The target was a SWIM-domain zinc finger protein from Methanoregula, with the sequence: MIDPWQRIGEKKCLDEESRAALIEMYGSRGKKALDAVTQGLVKKYRDFFVVTGSSGDHVVSEGVCTCRDFAFRQKPCGHILAVRIAELTGAYETVDAWYQESWKK

The starting binder was an antibody Fv, with the sequence: VH: QVQLVESGGGSVQPGRSLRLSCEASGFKFFLYSMHWVRQPPGKGLEWVSSISADGNRTAYADSVKGRFTISRDNARNSLYLQMNSLRLEDTAFYYCAKPSLRIVPGGLQFEYWGQGTLVTVSS VL: QSVLTQPPSASGTPGQRVTISCSGSSSYTGLSYVYWYQQLPGTAPKLLIYRVDERPSGVPDRFSGSRSGTSASLAISGLRSEDEADYYCAARDRRLPGAVVFGTGTKVTVL

The predicted pose of the binder on its target:
């Protein structure tokens, strides 16, 4: 079994083996994470991340997410997995504005 | 080796429909988003539509929204573009595109392209 | 509605350096994610540059990308006749998830 986190960290990208391993390990949450990263839905504000999902934006900070899946399960949601991929690969947009300003748009 | 083969192009009158297909091989198709990009003869590239790996998220250029439908069949390694209500400005080469293995800083780099299929809309 | 603007043409003699600019509207911070494609006559586009300045295997090192604040650039050093082609930048449209915007295209002519 390939550890996808070690492989992504070493390669700084999402090769075919890493994608398959994420889906095997996390199921639908892995698929959602891959989609979020590859579609550019991960943004970094000063000290937290925001991931755009189907039901709106979710804040991720220090392994915690504001979404219902994390609140219910207390285990990594697809948003947390997306941020982890994004941090290892650099695949996020950096935003210089406070998050509150983005809500007006 | 990755191969993408488009088919289904042809000449049609305005208002008619065509369905484009793209047959994929040489990679695990279900792991990747797939994309349509078009190019009118002698003109620039225009993104048309994208579909997520599992088929549950789609996106369309404004110029085709409501008229074109992207779909995929992961069991057949096939990508489709249903084009309804065709207009003169839809005349173009239509390319099927696969993103790079290396999705780094958040980009959709189309590393593999088919050879294109020509759609001509004329009266 | 987002546009990536390129000069319509650029030219040089063999051995010279040609630079192609790509600039976006204020709706793009996506210049950090600029990609470059080469399209030889009668062929499908070919990826030249990903991640601003990285090249796929098989792309000569005389092709290089860079970014300077508000714009991105592709440079072709040691210009050769085989470089005569159309060149496109591309980036994500951050206002439309999943959307890609191509630049207006630059025809490079070798004199």
């Amino acid at each position: 079994m390939i550890d996808p986190w070690q492989r992504i960290g070493e390669k700084k990208c999402l090769d075919e083996e890493s994608r398959a391993a994420l889906i095997e390990m996390y199921g639908s949450r892995g698929k959602k994470a891959l989609d979020a990263v590859t579609q550019g839905l991960v943004k970094k504000y000063r000290d937290f991340f925001v991931v755009t999902g189907s039901s709106g934006d979710h804040v991720v900070s220090e392994g915690v997410c504001t979404c219902r899946d994390f609140a219910f399960r207390q285990k990594p949601c697809g948003h947390i997995l997306a941020v982890r991929i994004a941090e290892l690969t650099g695949a996020y947009e950096t935003v210089d504005a406070w998050y509150q300003e983005s809500w007006k748009k | 080796q990755v191969q993408l083969v488009e088919s289904g192009g042809g000449s049609v009158q305005p208002g008619r429909s065509l369905r484009l297909s793209c047959e994929a091989s040489g990679f695990k198709f279900f792991l990747y988003s797939m994309h349509w990009v078009r190019q009118p003869p002698g003109k620039g590239l225009e993104w048309v539509s994208s579909i997520s790996a599992d088929g549950n998220r789609t996106a369309y250029a404004d110029s085709v929204k409501g008229r074109f439908t992207i779909s995929r069949d992961n069991a057949r390694n096939s990508l489709y573009l249903q084009m309804n209500s065709l207009r003169l400005e839809d005349t173009a080469f239509y390319y099927c595109a696969k993103p790079s293995l290396r999705i780094v800083p958040g980009g959709l780099q189309f590393e593999y392209w088919g050879q294109g299929t020509l759609v001509t809309v004329s009266s | 509605q987002s546009v990536l603007t390129q000069p319509p043409s650029a030219s040089g003699t063999p051995g010279q350096r040609v630079t192609i600019s790509c600039s976006g509207s204020s709706s793009y911070t996506g210049l950090s994610y600029v990609y470059w494609y080469q399209q030889l006559p009668g062929t499908a586009p070919k990826l030249l540059i990903y991640r601003v300045d990285e090249r796929p295997s098989g792309v000569p090192d005389r092709f290089s990308g860079s970014r300077s604040g508000t714009s991105a650039s592709l440079a072709i050093s040691g210009l050769r006749s085989e470089d005569e082609a159309d060149y496109y930048c591309a980036a994500r449209d951050r206002r439309l998830p999943g959307a890609v915007v191509f630049g207006t295209g630059t025809k490079v002519t070798v004199l």

Binder residues are marked HC (heavy chain) or LC (light chain) and numbered sequentially along each chain; unmarked residues belong to the target. Nothing was tested at the bench, so all structures and effects on binding are computed predictions.

The site combined helical residues, including E16, R19, D35 and T38, with loops around L14, L41 and E93. At the start, CDR-H1 lay against E16 and R19, CDR-H2 reached D35 and Q39, and CDR-H3 rested on L14, T38 and A91. The light chain met Q39 to L41 and E93. Each variant was built on, and compared with, the best design so far, here called the working design.

For the binder carrying HC R57Y, in CDR-H2, predicted association was strongly disfavored relative to the starting design. The arginine had formed a salt bridge with D35 and packed against Q39, whereas the variant could not be placed reliably on the target. Loss of the charge pair was a plausible cause, though no new contacts were available to confirm it. The edit was dropped.

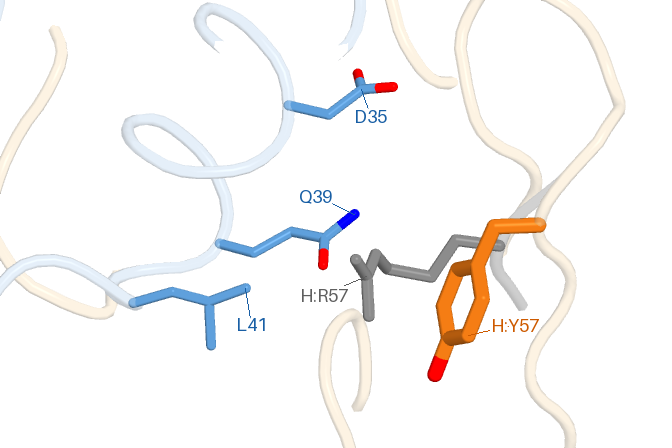
HC R57Y near D35, Q39 and L41, with the old side chain in gray, the new one in orange and target residues in blue. Only one of the repeated predictions is pictured each time, with dashes for its possible hydrogen bonds; the discussion ignores those that don't recur across predictions.

HC S100G and HC R102M, made together in CDR-H3, were expected to raise affinity. Both positions stayed at the margin: HC 100 grazed R19 before and after, and the methionine brushed K12 as well as C13, which the arginine had also skimmed. Between them, however, HC L101 gained a backbone-to-backbone hydrogen bond with L14, while HC R57 lost its packing on Q39. The pair appeared to reseat the loop, though this variant alone could not apportion the credit. Both edits entered the working design.

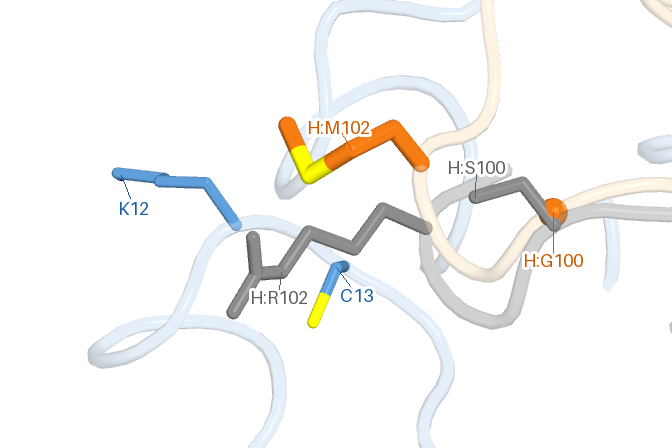
HC R102M and HC S100G, shown with K12 and C13.

With the reversion HC G100S, predicted affinity decreased. Serine skirted R19 just as glycine had, but HC L101 lost both its backbone bond to L14 and its packing on D15. Since HC M102 remained in place, this isolated a contribution from glycine, whose conformational freedom probably let the neighboring backbone approach the target. Glycine was retained.

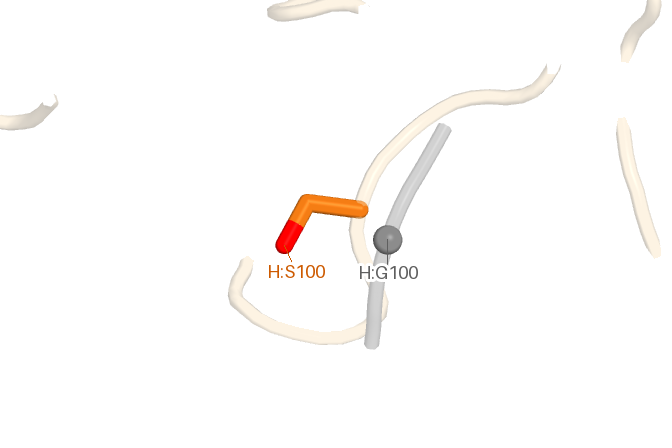
HC G100S, with no target residue close enough to be drawn.

For the binder carrying HC L101E, modelled association was favored over the working design. Glutamate kept the backbone bond to L14 and the packing on D15, and added packing on L14. It also brought a negative charge close to D15, and HC Y32 lost its hydrogen bond to E16. A closer fit against this stretch may have outweighed those costs, but the contacts explained the gain only in part. The edit was carried forward.

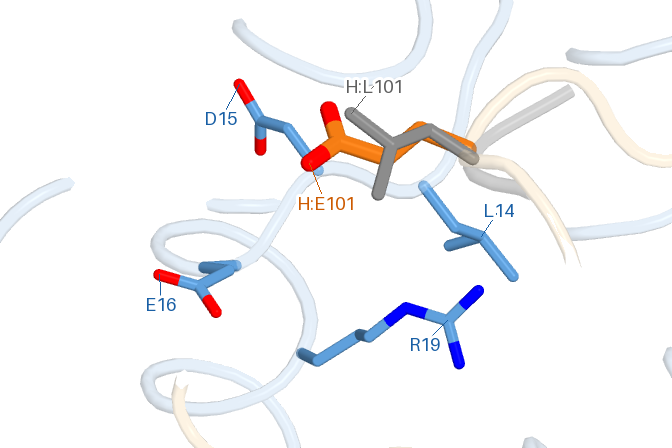
HC L101E beside L14, D15, E16 and R19.

HC F27Y in CDR-H1, together with LC L31F in CDR-L1, was expected to leave affinity essentially intact. Either aromatic residue at HC 27 made only glancing contact with E16, and neither residue at LC 31 engaged the target consistently. The added hydroxyl and ring apparently found no partners, and neither edit was kept.

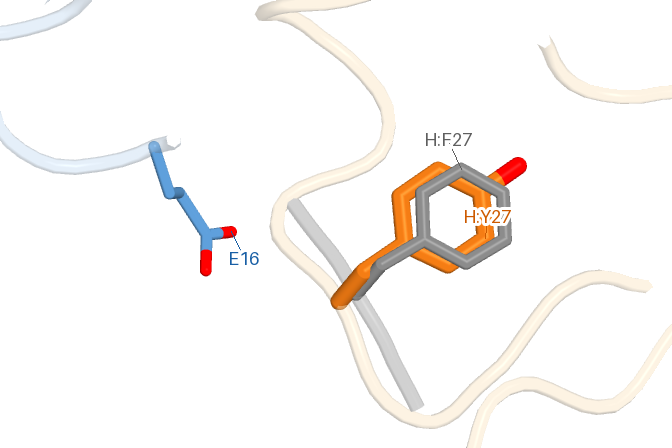
HC F27Y, shown with E16.

With HC L31E, in CDR-H1, predicted affinity fell sharply. Leucine had lain along the helix, packing on E16, R19 and A20 while its backbone hydrogen-bonded to R19. The variant yielded no dependable binding geometry. Although R19 offered an opposite charge, a carboxylate here would have neighbored E16 and covered the nonpolar surface poorly, which may explain the loss. Leucine stayed.

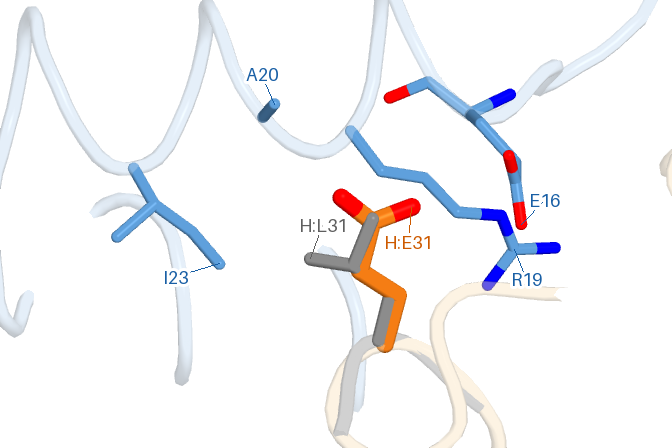
HC L31E laid onto the earlier design's pose, with E16, R19, A20 and I23.

For the binder carrying LC S26R, in CDR-L1, computed association was on par with the working design. Serine had no lasting contact with the target, and the longer arginine only just reached K104. So slight an encounter with a like charge seemed to matter little, and the edit was not adopted.

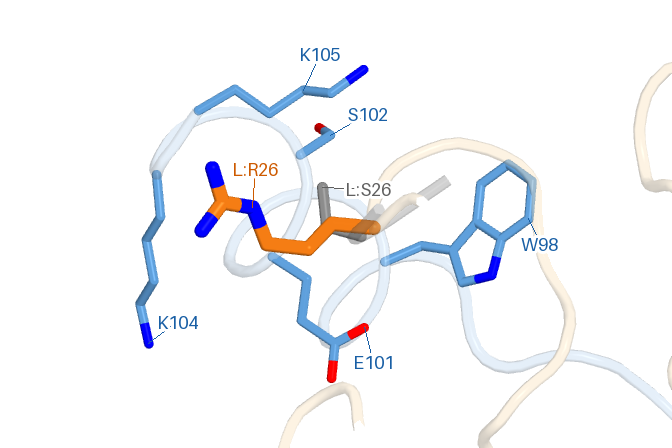
LC S26R near W98, E101, S102, K104 and K105.

HC F27R, combined with LC R94Y in CDR-L3, was expected to lower affinity greatly. HC 27 still only grazed E16. At LC 94, where arginine now lay lightly against E93 and V95, tyrosine packed on E93 and hydrogen-bonded to it. Elsewhere, HC K28 lost its backbone bond to E16, HC L31 its packing on A20, and HC E101 its packing on L14. Removing the phenylalanine may have unsettled CDR-H1, but the two edits could not be separated, and both were discarded.

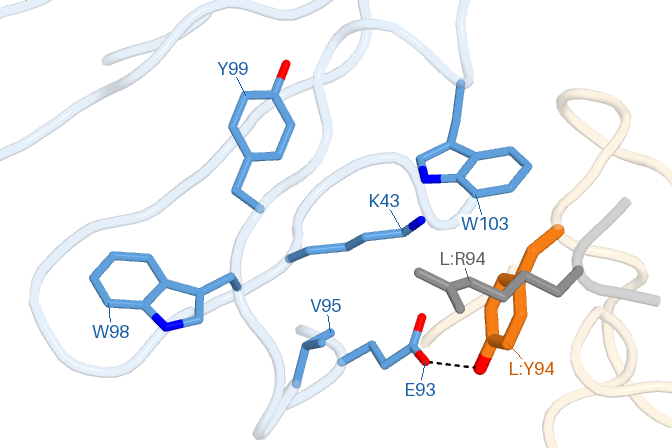
LC R94Y with K43, E93, V95 and nearby aromatic target residues.

With LC R94F alone, predicted affinity decreased. The ring packed on E93 more fully than arginine had, but LC R92 lost its salt bridge to E93, along with its proximity to the like-charged K43. Extra packing apparently did not compensate for removing positive charge near an acidic residue, and the working design was unchanged.

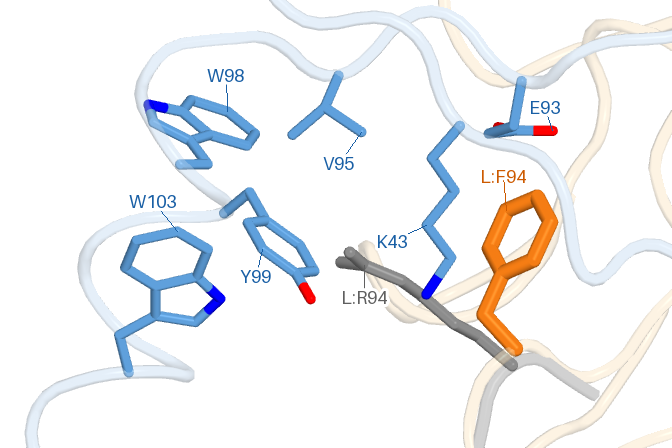
LC R94F with K43, E93, V95, W98, Y99 and W103.

For the binder carrying LC R94L, modelled association was disfavored relative to the working design. Leucine made only faint contact with G40, K43 and E93. LC R92 again moved away from K43, but this time kept its salt bridge, so loss of that bridge could not explain both single edits. What they shared with the tyrosine variant was removal of the charge at LC 94, suggesting that even a loosely placed arginine helped near E93. It was retained.

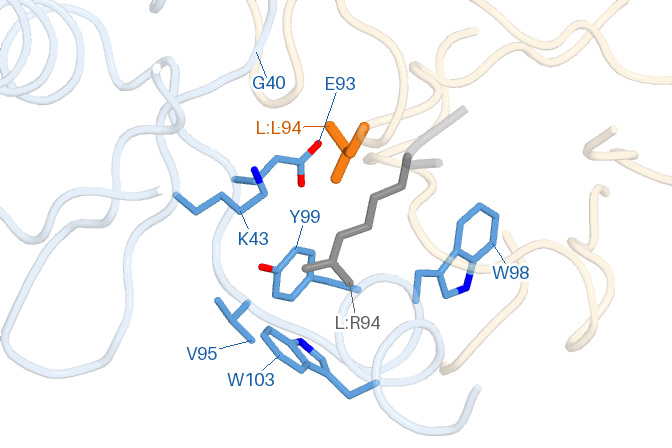
LC R94L with G40, K43, E93 and V95 among the surrounding target residues.

HC G100W, paired with LC P97M in CDR-L3, was expected to weaken binding severely. Glycine had sat just within reach of R19 and proline had packed on L41; after the edits, no credible complex emerged. A bulky ring where even serine had been unfavorable was one possible cause, and loss of the proline's loop constraint another. Neither edit was kept.

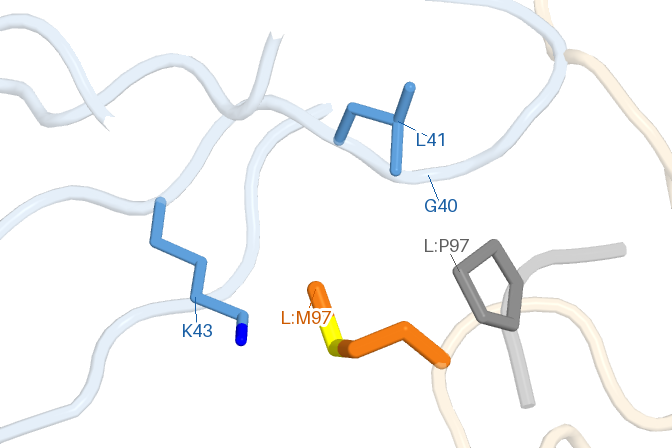
LC P97M laid onto the earlier design's pose, with G40, L41 and K43.

With HC L31Q and LC R51T, the latter in CDR-L2, predicted affinity dropped steeply. Glutamine preserved the backbone bond and packing with R19 and added a hydrogen bond to the E16 backbone, but gave up packing on E16 and A20. The short threonine lost the hydrogen bond that arginine had made to the T89 backbone, and HC M102 no longer packed on C13. Either edit could have been responsible, and both were set aside.

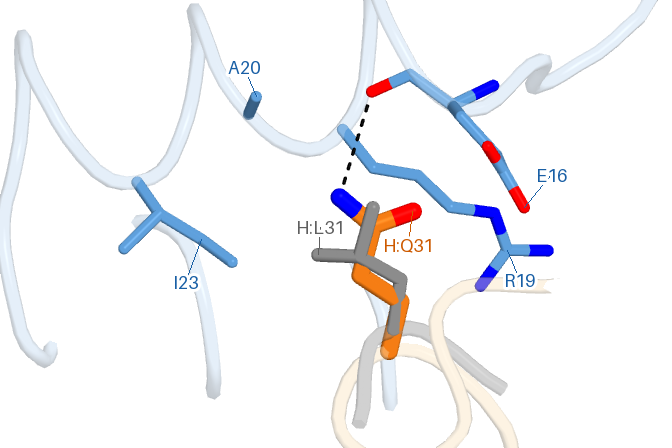
HC L31Q against E16, R19, A20 and I23.

For the binder carrying HC L31E and LC S26V, computed association was strongly disfavored. The leucine that had covered E16, R19 and A20 was again removed, while the serine had had no regular partner. The resulting complex was too uncertain to interpret. HC L31E had done the same alone, so it was probably sufficient, and valine offered no evident rescue. The working design stood.

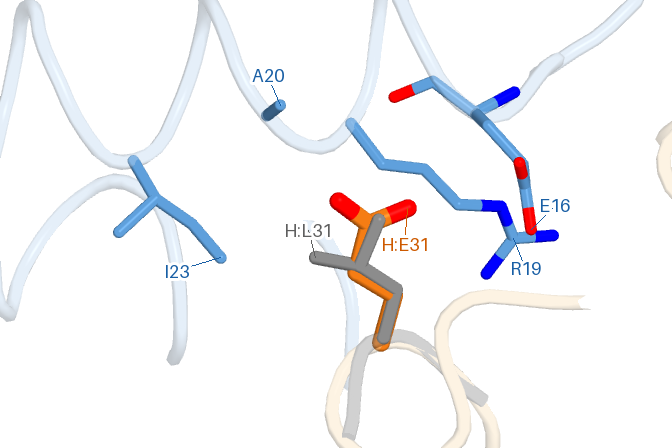
HC L31E laid onto the earlier design's pose, beside E16, R19, A20 and I23.

LC S27G, in CDR-L1, was expected to leave affinity about the same. Neither serine nor glycine made sustained contact with the target. HC R57 regained its packing on Q39, without a clear predicted benefit, and the edit was not carried forward.

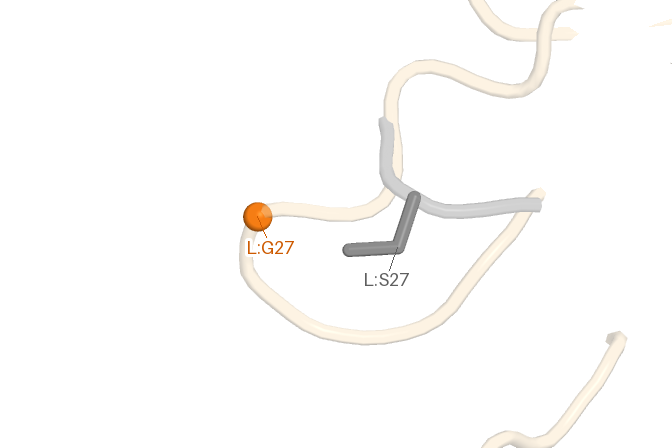
LC S27G, with the old binder laid onto the new pose and no target residue close enough to be drawn.

With HC Y32W, in CDR-H1, predicted affinity increased. Tryptophan kept tyrosine's packing on E16 and R19 and restored a hydrogen bond to E16, presumably through its indole NH. HC E101 also gained packing on C13, although HC D54 came close to the like-charged D35. The larger ring seemed well suited to covering the long helical side chains while donating a bond to one of them. The edit was kept.

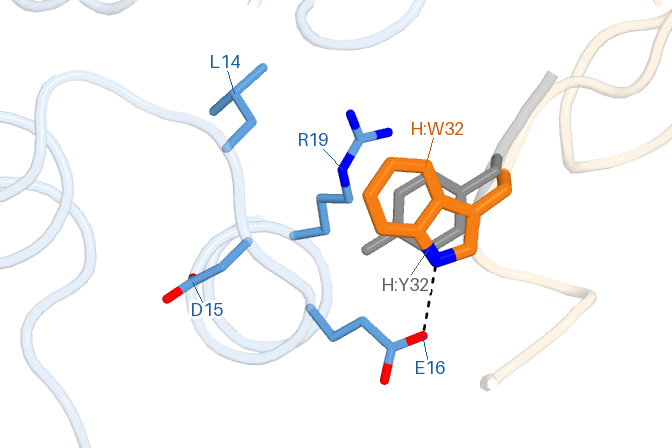
HC Y32W with L14, D15, E16 and R19.

This variant was the best overall. It carried HC Y32W, S100G, L101E and R102M, was predicted to bind far better than the starting design, and had a confidently modelled interface. Its sequence was: VH: QVQLVESGGGSVQPGRSLRLSCEASGFKFFLWSMHWVRQPPGKGLEWVSSISADGNRTAYADSVKGRFTISRDNARNSLYLQMNSLRLEDTAFYYCAKPGEMIVPGGLQFEYWGQGTLVTVSS VL: QSVLTQPPSASGTPGQRVTISCSGSSSYTGLSYVYWYQQLPGTAPKLLIYRVDERPSGVPDRFSGSRSGTSASLAISGLRSEDEADYYCAARDRRLPGAVVFGTGTKVTVL

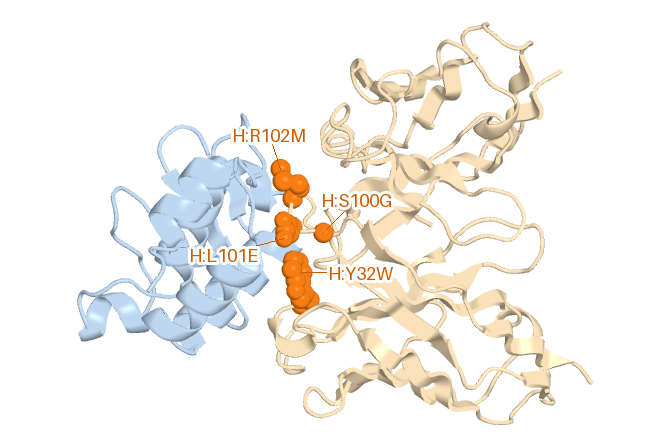
The final complex, with the target in pale blue, the binder in pale orange and side chains that differ from the start as orange spheres.

Taken together, the predictions favored a binder that covered the E16 to A20 helix with a nonpolar leucine at HC 31 and an aromatic hydrogen-bond donor at HC 32, supported by the backbone of HC K28. In CDR-H3 they favored glycine at HC 100 and glutamate at HC 101, with backbone pairing to L14. HC M102, never tested as the sole edit in a variant, packed on C13, while the unvaried HC I103 and HC P105 covered L14, T89 and A91 to E93. On the light chain, LC R92 and LC R94 formed salt bridges with E93, LC R51 bonded to the T89 backbone and LC P97 rested on L41.

The predictions argued against an acid at HC 31, added bulk at HC 100 and uncharged replacements at LC 94. They also disfavored tyrosine at HC 57, although the arginine's original salt bridge was not among the final contacts. HC F27R, HC L31Q, LC R51T and LC P97M warranted caution, having appeared only in unfavorable pairs, whereas the peripheral CDR-L1 positions tested offered no predicted gain.